User: What surface does the binder cover on this target, a nucleotidyltransferase domain protein from Eubacteriales?

Target sequence: MGEMLNTVDNKIAESVSSDKDIAIAQKVKQSIAGKIPLYEVRLYGSRARGDASTDSDLDLYLETGPISREQRRLISDLVWGIGFENDVVISPLVIPQSEARNGAFSVSMLCQTIKNEGISI

Starting binder: QFSLEELEKLLKKIKYLEGRFMRSFSEFYDEFYQMLIKRANSDEVSAADIEFLISLFLQKTDESAYWLSKYREPKKKAKDEIDAYLEYKENQ

Computed backbone of the complex, before any changes:
Amino acid sequence: MGEMLNTVDNKIAESVSSDKDIAIAQKVKQSIAGKIPLYEVRLYGSRARGDASTDSDLDLYLETGPISREQRRLISDLVWGIGFENDVVISPLVIPQSEARNGAFSVSMLCQTIKNEGISI
Amino acid sequence: QFSLEELEKLLKKIKYLEGRFMRSFSEFYDEFYQMLIKRANSDEVSAADIEFLISLFLQKTDESAYWLSKYREPKKKAKDEIDAYLEYKENQ
């Protein structure tokens, strides 16, 4: 980590690794769109902050409308497959819009983190 | 038909991602437990945070059993194909 500290500005300027993570998130959004009521997708966590290792999860916020248990399983299938193709564990956080606007999530510390660090997809 | 080299690469990839998933779930569970302890001992963690964390725990628990099967089945298949190939070659 010592040599990496002197390149913090370089990490911020290196769009290639951030672009790959954004492309993976875009693939998830595209695969789900039209099959599930999906209103917002955000990349968050260490990959959005720029301090991830290659082993870090890809943390992805998915704001949805009402979905069935079967539709939730479809999200899991698509996310798993896309993660497998890209050698990464994608960790989806699926939040109904009602919870995101007016529920417990809306006032949670995690919601604030996603607002502060999240990259809209 | 995969070559032996391709099967070994596939098995290594499956094992790696399965291991990462298991670590991620263990880390989430530890964080969840620590948040419960913080709620019990202070007001740093709100009732809303706990309500949300419970819902997230249920979501992750339901997902984990499903995802473990997604890794374990192709892992077993790849291992069985490798073992069969090596057994066949040994008996030539």

Expert: Two binder helices cover a target helix bearing Arg72, Trp80 and Phe84, the strand from Val89 to Val94, an acidic loop around Asp55 and a patch around Phe105. All structures and binding changes here are computed, with no measurement to confirm them.

User: What do p.Met35Ala, p.Trp67Phe and p.Pro74Lys do? Binder Met35, in helix 1, touches target Met109. In helix 2, Trp67 contacts Ser76, Val79, Trp80 and Pro92, while Pro74 has no steady partner.

Expert: This candidate comes out far ahead in the prediction and becomes the current lead. Ala35 loses contact, Phe67 keeps Ser76 and Trp80, and Lys74 lies against Trp80 and Phe84. Removing proline may steady the helix, and the smaller ring may fit more easily, but neither effect is isolated.

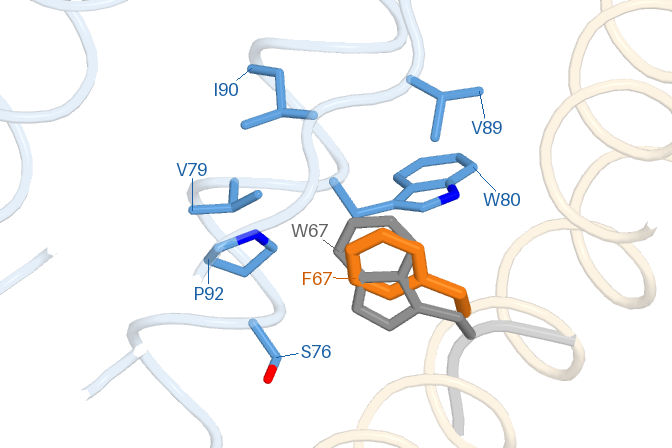
Binder mutation p.Trp67Phe near target Ser76, Val79, Trp80 and Pro92, with the old side chain gray, the new one orange and target residues blue. These views use one predicted model apiece and draw its polar contacts as dashes; only those that persist from model to model count as bonds in the text.

User: How about p.Glu63Tyr with p.Lys74Phe? Binder Glu63 forms a salt bridge with target Arg72 and touches Pro92, and Lys74 meets Trp80 and Phe84.

Expert: Predicted binding is essentially unchanged, so the current lead stays. Tyr63 keeps Pro92 and hydrogen-bonds to Ser91, perhaps offsetting the lost bridge. Phe74 touches only Trp80.

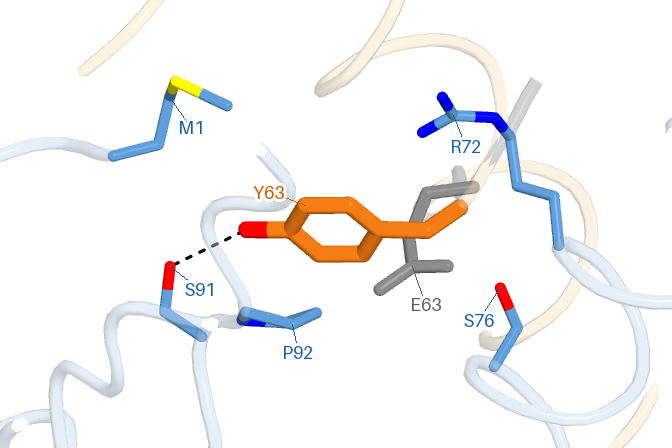
Binder p.Glu63Tyr near target Arg72, Ser91 and Pro92.

User: And p.Lys13Glu with p.Phe21Gln, in helix 1? Binder Lys13 pairs with target Asp87, lies against Phe84 and hydrogen-bonds to its backbone; Phe21 covers Val89.

Expert: It is a much poorer predicted binder, with no reliable placement on the target. Glutamate could repel Asp87, and glutamine is a polar substitute for a hydrophobic contact. Either could be responsible.

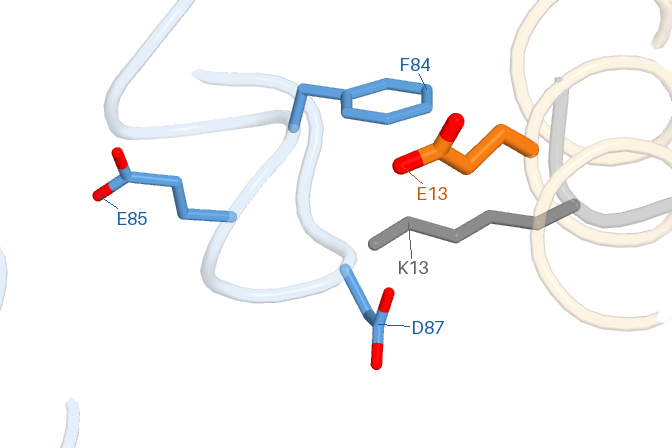
Binder p.Lys13Glu laid onto the earlier pose, by target Phe84, Glu85 and Asp87.

User: What about p.Leu17Phe, p.Arg20Phe and p.Lys70Arg? Binder Leu17 touches target Phe84, Asp87 and Val88. Arg20 hydrogen-bonds to the Asp55 and Ser56 backbone, near the like-charged Arg47. Lys70 pairs with Asp77 and rests on Trp80.

Expert: Predicted binding is sharply reduced. Both phenylalanines reach Val89 and Arg70 keeps the lysine's partners, but position 20 loses its hydrogen bonds. The acidic loop plausibly prefers a positive donor to a ring, though crowding at 17 could also contribute.

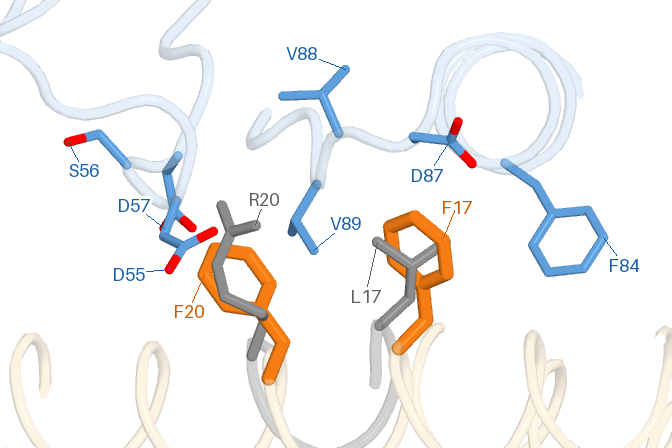
Binder p.Arg20Phe and p.Leu17Phe near target Asp55, Phe84 and Val89.

User: How do p.Ile14Val and p.Glu63Thr fare? Binder Ile14 touches target Phe84, and Glu63 meets Arg72 and Pro92.

Expert: The candidate comes out level in the prediction and is not kept. Val14 still reaches Phe84, and Thr63 retains Pro92. The Arg72 bridge again looks dispensable.

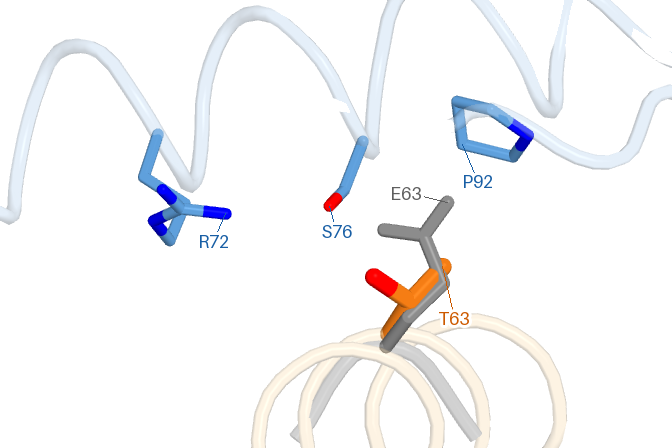
Binder p.Glu63Thr near target Arg72, Ser76 and Pro92.

User: What of p.Leu10Phe, p.Leu56Lys and p.Gln59Met? Binder Leu10 touches target Phe84, Leu56 grazes Leu93, and Gln59 lies against Val94, hydrogen-bonding to its backbone.

Expert: This one comes out far behind in the prediction, and its position on the target is uncertain. Methionine cannot replace the amide's hydrogen bond, lysine brings charge toward hydrophobic residues, and phenylalanine adds bulk. Their shares cannot be separated.

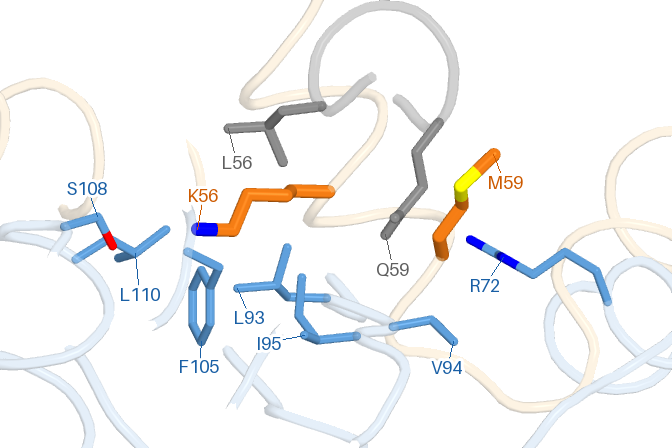
Binder p.Gln59Met and p.Leu56Lys laid onto the earlier pose, near target Leu93, Val94 and Phe105.

User: And p.Ala48Lys with p.Tyr66Phe, in helix 2? Binder Ala48 just brushes target Ala104. Tyr66 lies across Arg73, Ser76 and Asp77, hydrogen-bonding to Asp77.

Expert: Predicted binding is improved, and both mutations join the current lead. Lys48 contacts Ala104 and Val107, and binder Glu51 also meets Ala104. Phe66 keeps the ring's contacts without the hydrogen bond. Lysine's long carbon chain may add useful coverage, though the gain belongs to the pair.

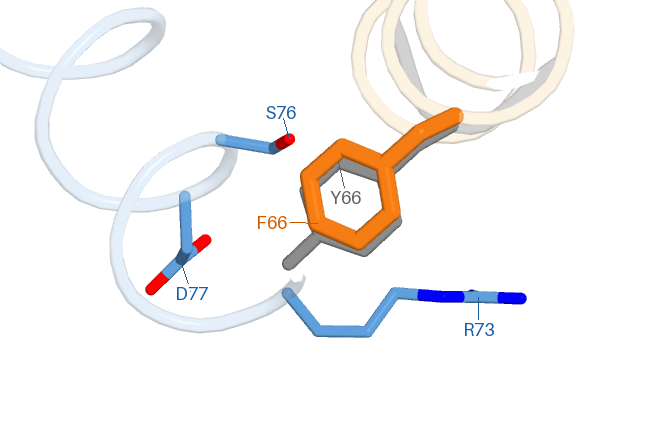
Binder p.Tyr66Phe near target Arg73, Ser76 and Asp77.

User: What happens with p.Phe28Leu and p.Lys70Tyr? Binder Phe28 has no steady target contact, while Lys70 meets target Asp77 and Trp80.

Expert: The result is a far poorer predicted binder without a trustworthy pose. Tyrosine cannot form the Asp77 salt bridge, and shrinking Phe28 might disturb the binder's own core.

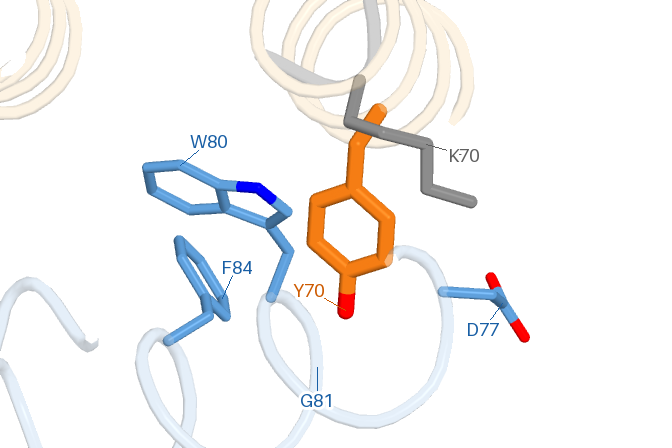
Binder p.Lys70Tyr near target Asp77, Trp80 and Phe84.

User: What about p.Met22Leu, p.Glu63Thr and p.Leu68Gln? Binder Met22 and Leu68 have no steady target partners; Glu63 now contacts target Arg72, Ser76 and Pro92.

Expert: Predicted binding is greatly reduced. The binder shifts, none of the new residues holds a contact, and its Lys48 leaves Val107. Since Thr63 is tolerated in an earlier candidate, the other mutations may be upsetting the binder's fold.

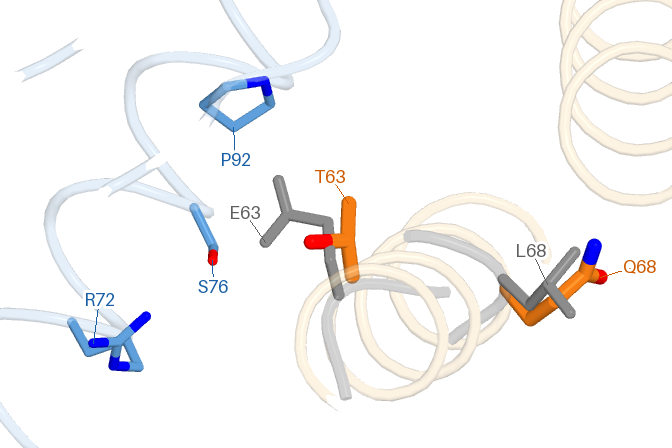
Binder p.Glu63Thr and p.Leu68Gln, with target Arg72, Ser76 and Pro92.

User: And p.Ile14Thr with p.Phe21Asn? Binder Ile14 touches target Phe84, and Phe21 touches Val89.

Expert: They come out far behind in the prediction. Both contacts vanish, the pose moves, and binder Lys13 also leaves Phe84. With valine tolerated at 14, the likely trouble is polarity at one or both hydrophobic contacts.

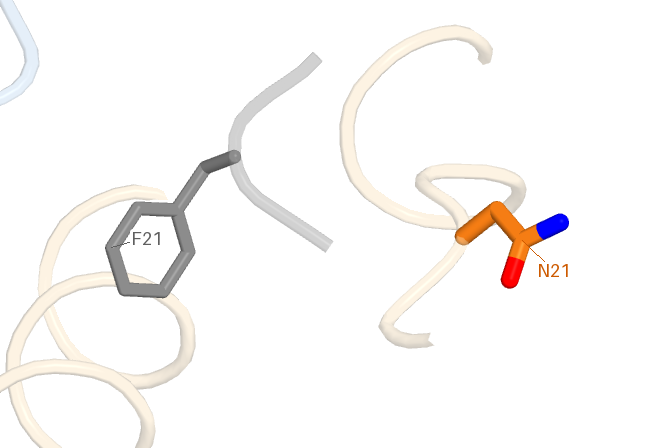
Binder p.Phe21Asn, with the old binder laid onto the new pose and no target residue close enough to draw.

User: How about p.Phe32Tyr and p.Lys74Ala? Binder Phe32 has no steady target contact, and Lys74 rests on target Trp80 and Phe84.

Expert: Predicted binding is about the same, so neither is kept. Tyr32 stays off the interface and Ala74 only skims Trp80. The earlier large gain therefore probably owes little to lysine's own contacts.

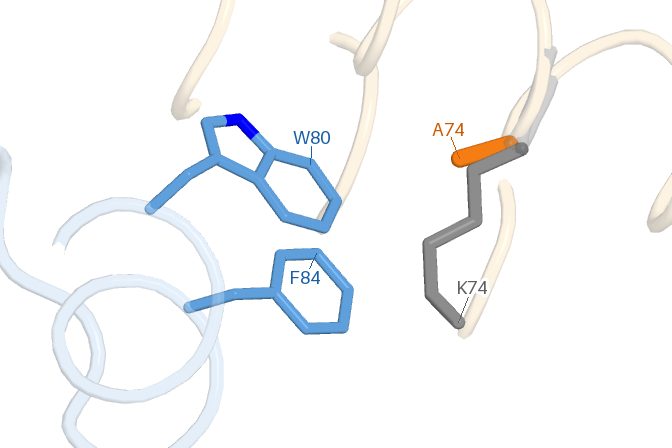
Binder p.Lys74Ala near target Trp80 and Phe84.

User: What do p.Tyr16Arg, p.Ser55Arg and p.Leu58Ala do? Binder Tyr16 hydrogen-bonds to target Asp55, while the binder's Ser55 and Leu58 lack steady contacts.

Expert: The candidate draws level with the current lead in the prediction, without replacing it. Arg16 pairs with Asp87, Arg55 with Glu99, and binder Arg20 with Asp55; Ala58 finds no partner. Binder Lys13 loses its Asp87 bridge and Arg20 a backbone hydrogen bond, so gains and losses may cancel.

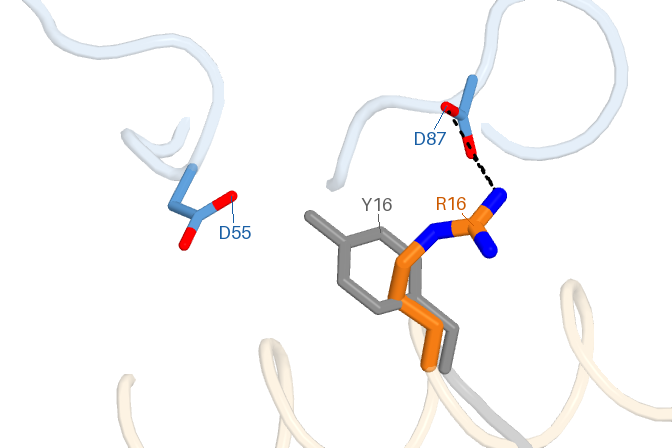
Binder p.Tyr16Arg near target Asp55 and Asp87.

User: And p.Phe52Gly with p.Phe66Tyr? Binder Phe52 sits among target Ala104, Phe105, Ser108 and Leu110, and Phe66 spans Arg73, Ser76 and Asp77.

Expert: This is a much poorer predicted binder. Tyr66 regains its Asp77 hydrogen bond, but Gly52 holds nothing, and binder Lys48, Glu51 and Gln59 lose contacts too. Glycine is the likelier cause, as it uncovers a hydrophobic patch and tends to loosen helices.

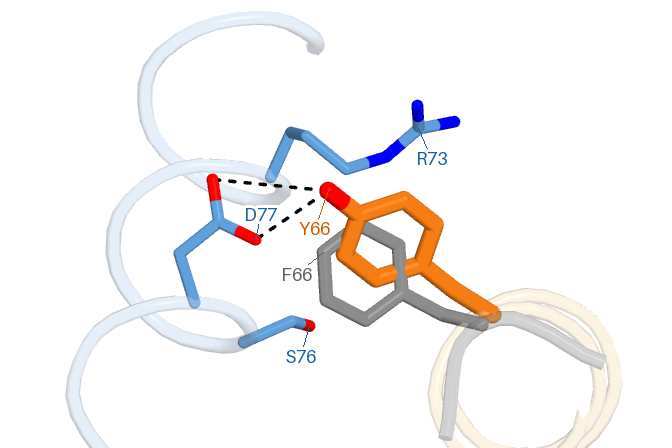
Binder p.Phe66Tyr near target Arg73, Ser76 and Asp77.

User: What about p.Glu51Lys and p.Lys74Tyr? Binder Glu51 touches target Ala104, and Lys74 touches Trp80 and Phe84.

Expert: Predicted binding is heavily reduced, and no dependable pose emerges. Position 74 accepts phenylalanine and alanine, which casts suspicion on the charge reversal at 51, but the known contacts do not explain the drop.

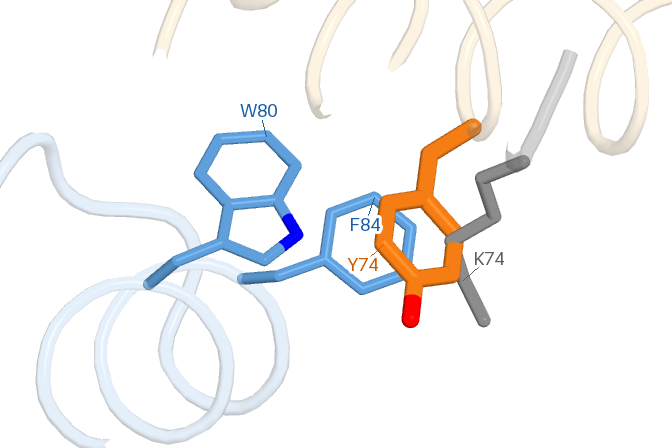
Binder p.Lys74Tyr near target Trp80 and Phe84.

User: How do p.Tyr16Arg, p.Asp49Glu and p.Ser55Arg fare? Binder Tyr16 bonds to target Asp55, and the other two have no steady partners.

Expert: Predicted binding is effectively unchanged, and the current lead stands. The arginines again pair with Asp87 and Glu99, binder Lys13 gives up Asp87, and Glu49 grazes Val107. Such bridges may add little because water competes for the charges.

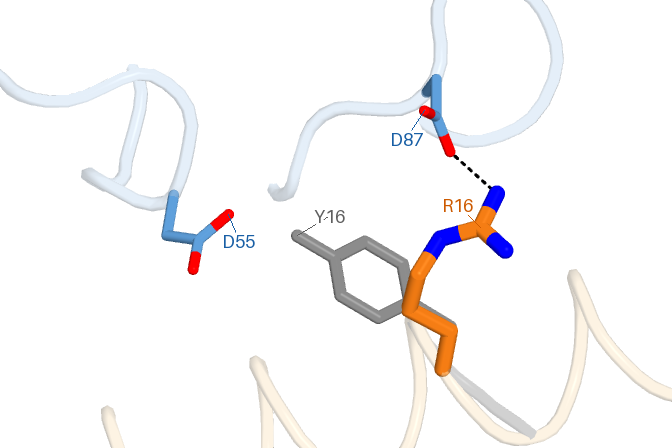
Binder p.Tyr16Arg beside target Asp55 and Asp87.

User: And p.Phe28Val with p.Leu56Met? Binder Phe28 has no steady target contact, and Leu56 brushes target Leu93.

Expert: The pair comes out far behind in the prediction. The binder shifts, leaving Val28 faintly touching Leu93 and Met56 skimming Val94 and Ile95, while its Lys48, Glu51 and Phe52 lose contacts. Phe28 and Leu56 may help set the helices in place, though neither is tested alone.

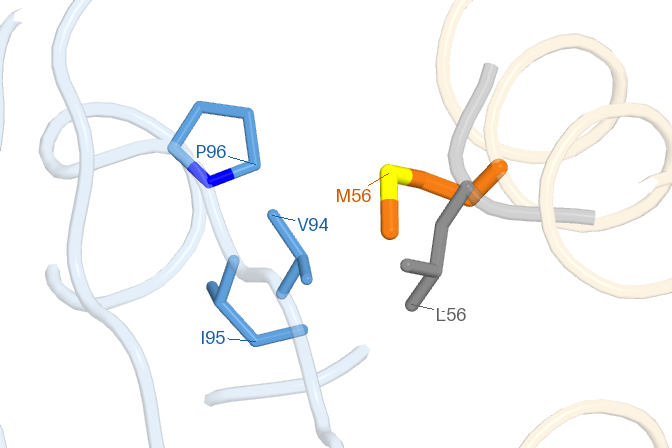
Binder p.Leu56Met near target Val94, Ile95 and Pro96, with the old binder laid onto the new pose.

User: What of p.Tyr16Ala and p.Gln59Glu? Binder Tyr16 hydrogen-bonds to target Asp55, and Gln59 to the Val94 backbone.

Expert: Predicted binding is reduced. Ala16 loses contact, Glu59 leaves Val94 to pair with Arg72, and the binder's hold around Ala104 thins. The new bridge apparently cannot make up for what is lost, though either mutation could be the cause.

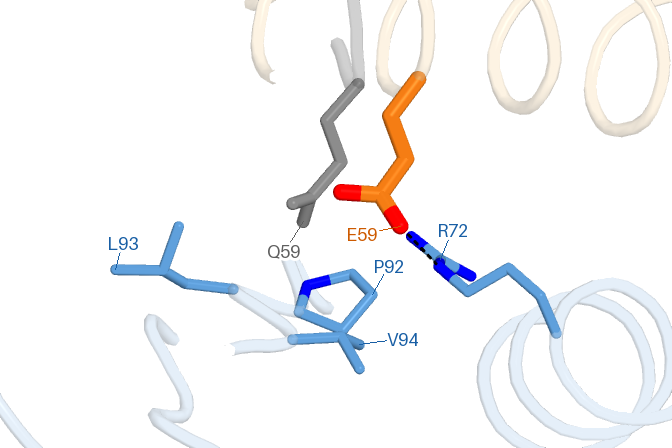
Binder p.Gln59Glu near target Arg72, Pro92 and Val94.

User: How about p.Tyr16Arg with p.Phe52Val? Binder Tyr16 bonds to target Asp55, and Phe52 meets Ala104, Phe105, Ser108 and Leu110.

Expert: It is an equally good predicted binder, near enough, and is not carried forward. Arg16 again takes Asp87 from binder Lys13, while Val52 keeps all but Leu110. A modest hydrophobic side chain seems sufficient here.

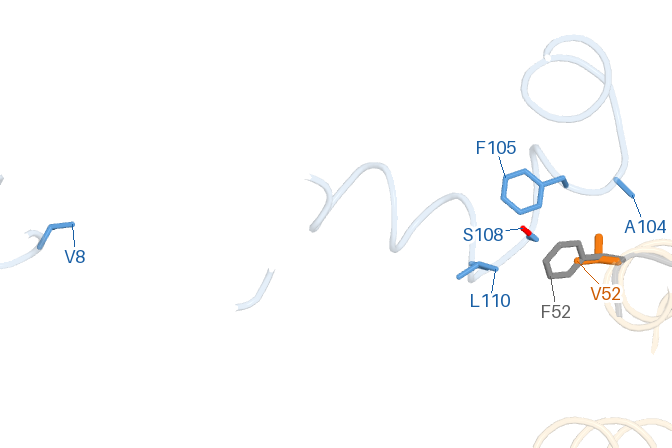
Binder p.Phe52Val near target Ala104, Phe105, Ser108 and Leu110.

User: Which design is best overall?

Expert: The current lead, carrying p.Met35Ala, p.Ala48Lys, p.Tyr66Phe, p.Trp67Phe and p.Pro74Lys. It comes out far ahead of the start in the prediction, with a confidently modelled interface.

Final binder: QFSLEELEKLLKKIKYLEGRFMRSFSEFYDEFYQALIKRANSDEVSAKDIEFLISLFLQKTDESAFFLSKYREKKKKAKDEIDAYLEYKENQ

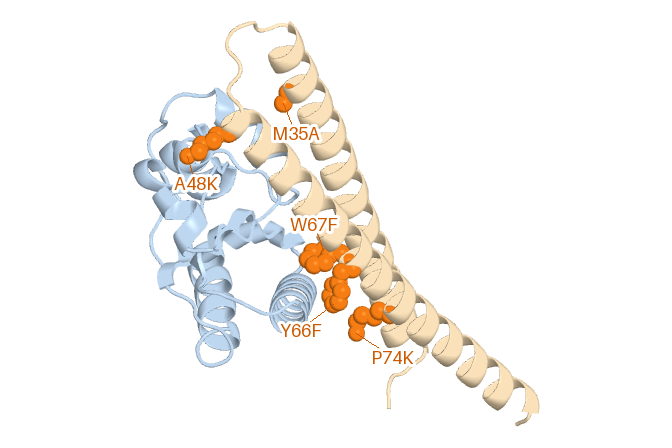
The final complex, target pale blue and binder pale orange, with side chains that differ from the start as orange spheres.

User: What does this target want from a binder?

Expert: Since the mutations come in groups, single positions are read by inference. On helix 1, the predictions favor hydrophobic residues at binder positions 10, 14, 17 and 21 against target Phe84, Val88 and Val89, with positive Lys13 and Arg20 facing Asp87 and the Asp55 loop.

On helix 2, they favor Lys48 and a hydrophobic residue at 52 over the Ala104 patch, Gln59 at the Val94 backbone, phenylalanines at 66 and 67 against the target helix, and a positive residue at 70 beside Asp77 and Trp80. Positions 16, 63 and 74 tolerate some variety, and extra salt bridges bring no clear gain.

They argue against polar residues at 14 and 21, glycine at 52, charge reversals at 13 and 51, and disturbing hydrophobic residues such as Phe28, Leu56 and Leu68, which may support the binder's shape despite having little or no contact with the target.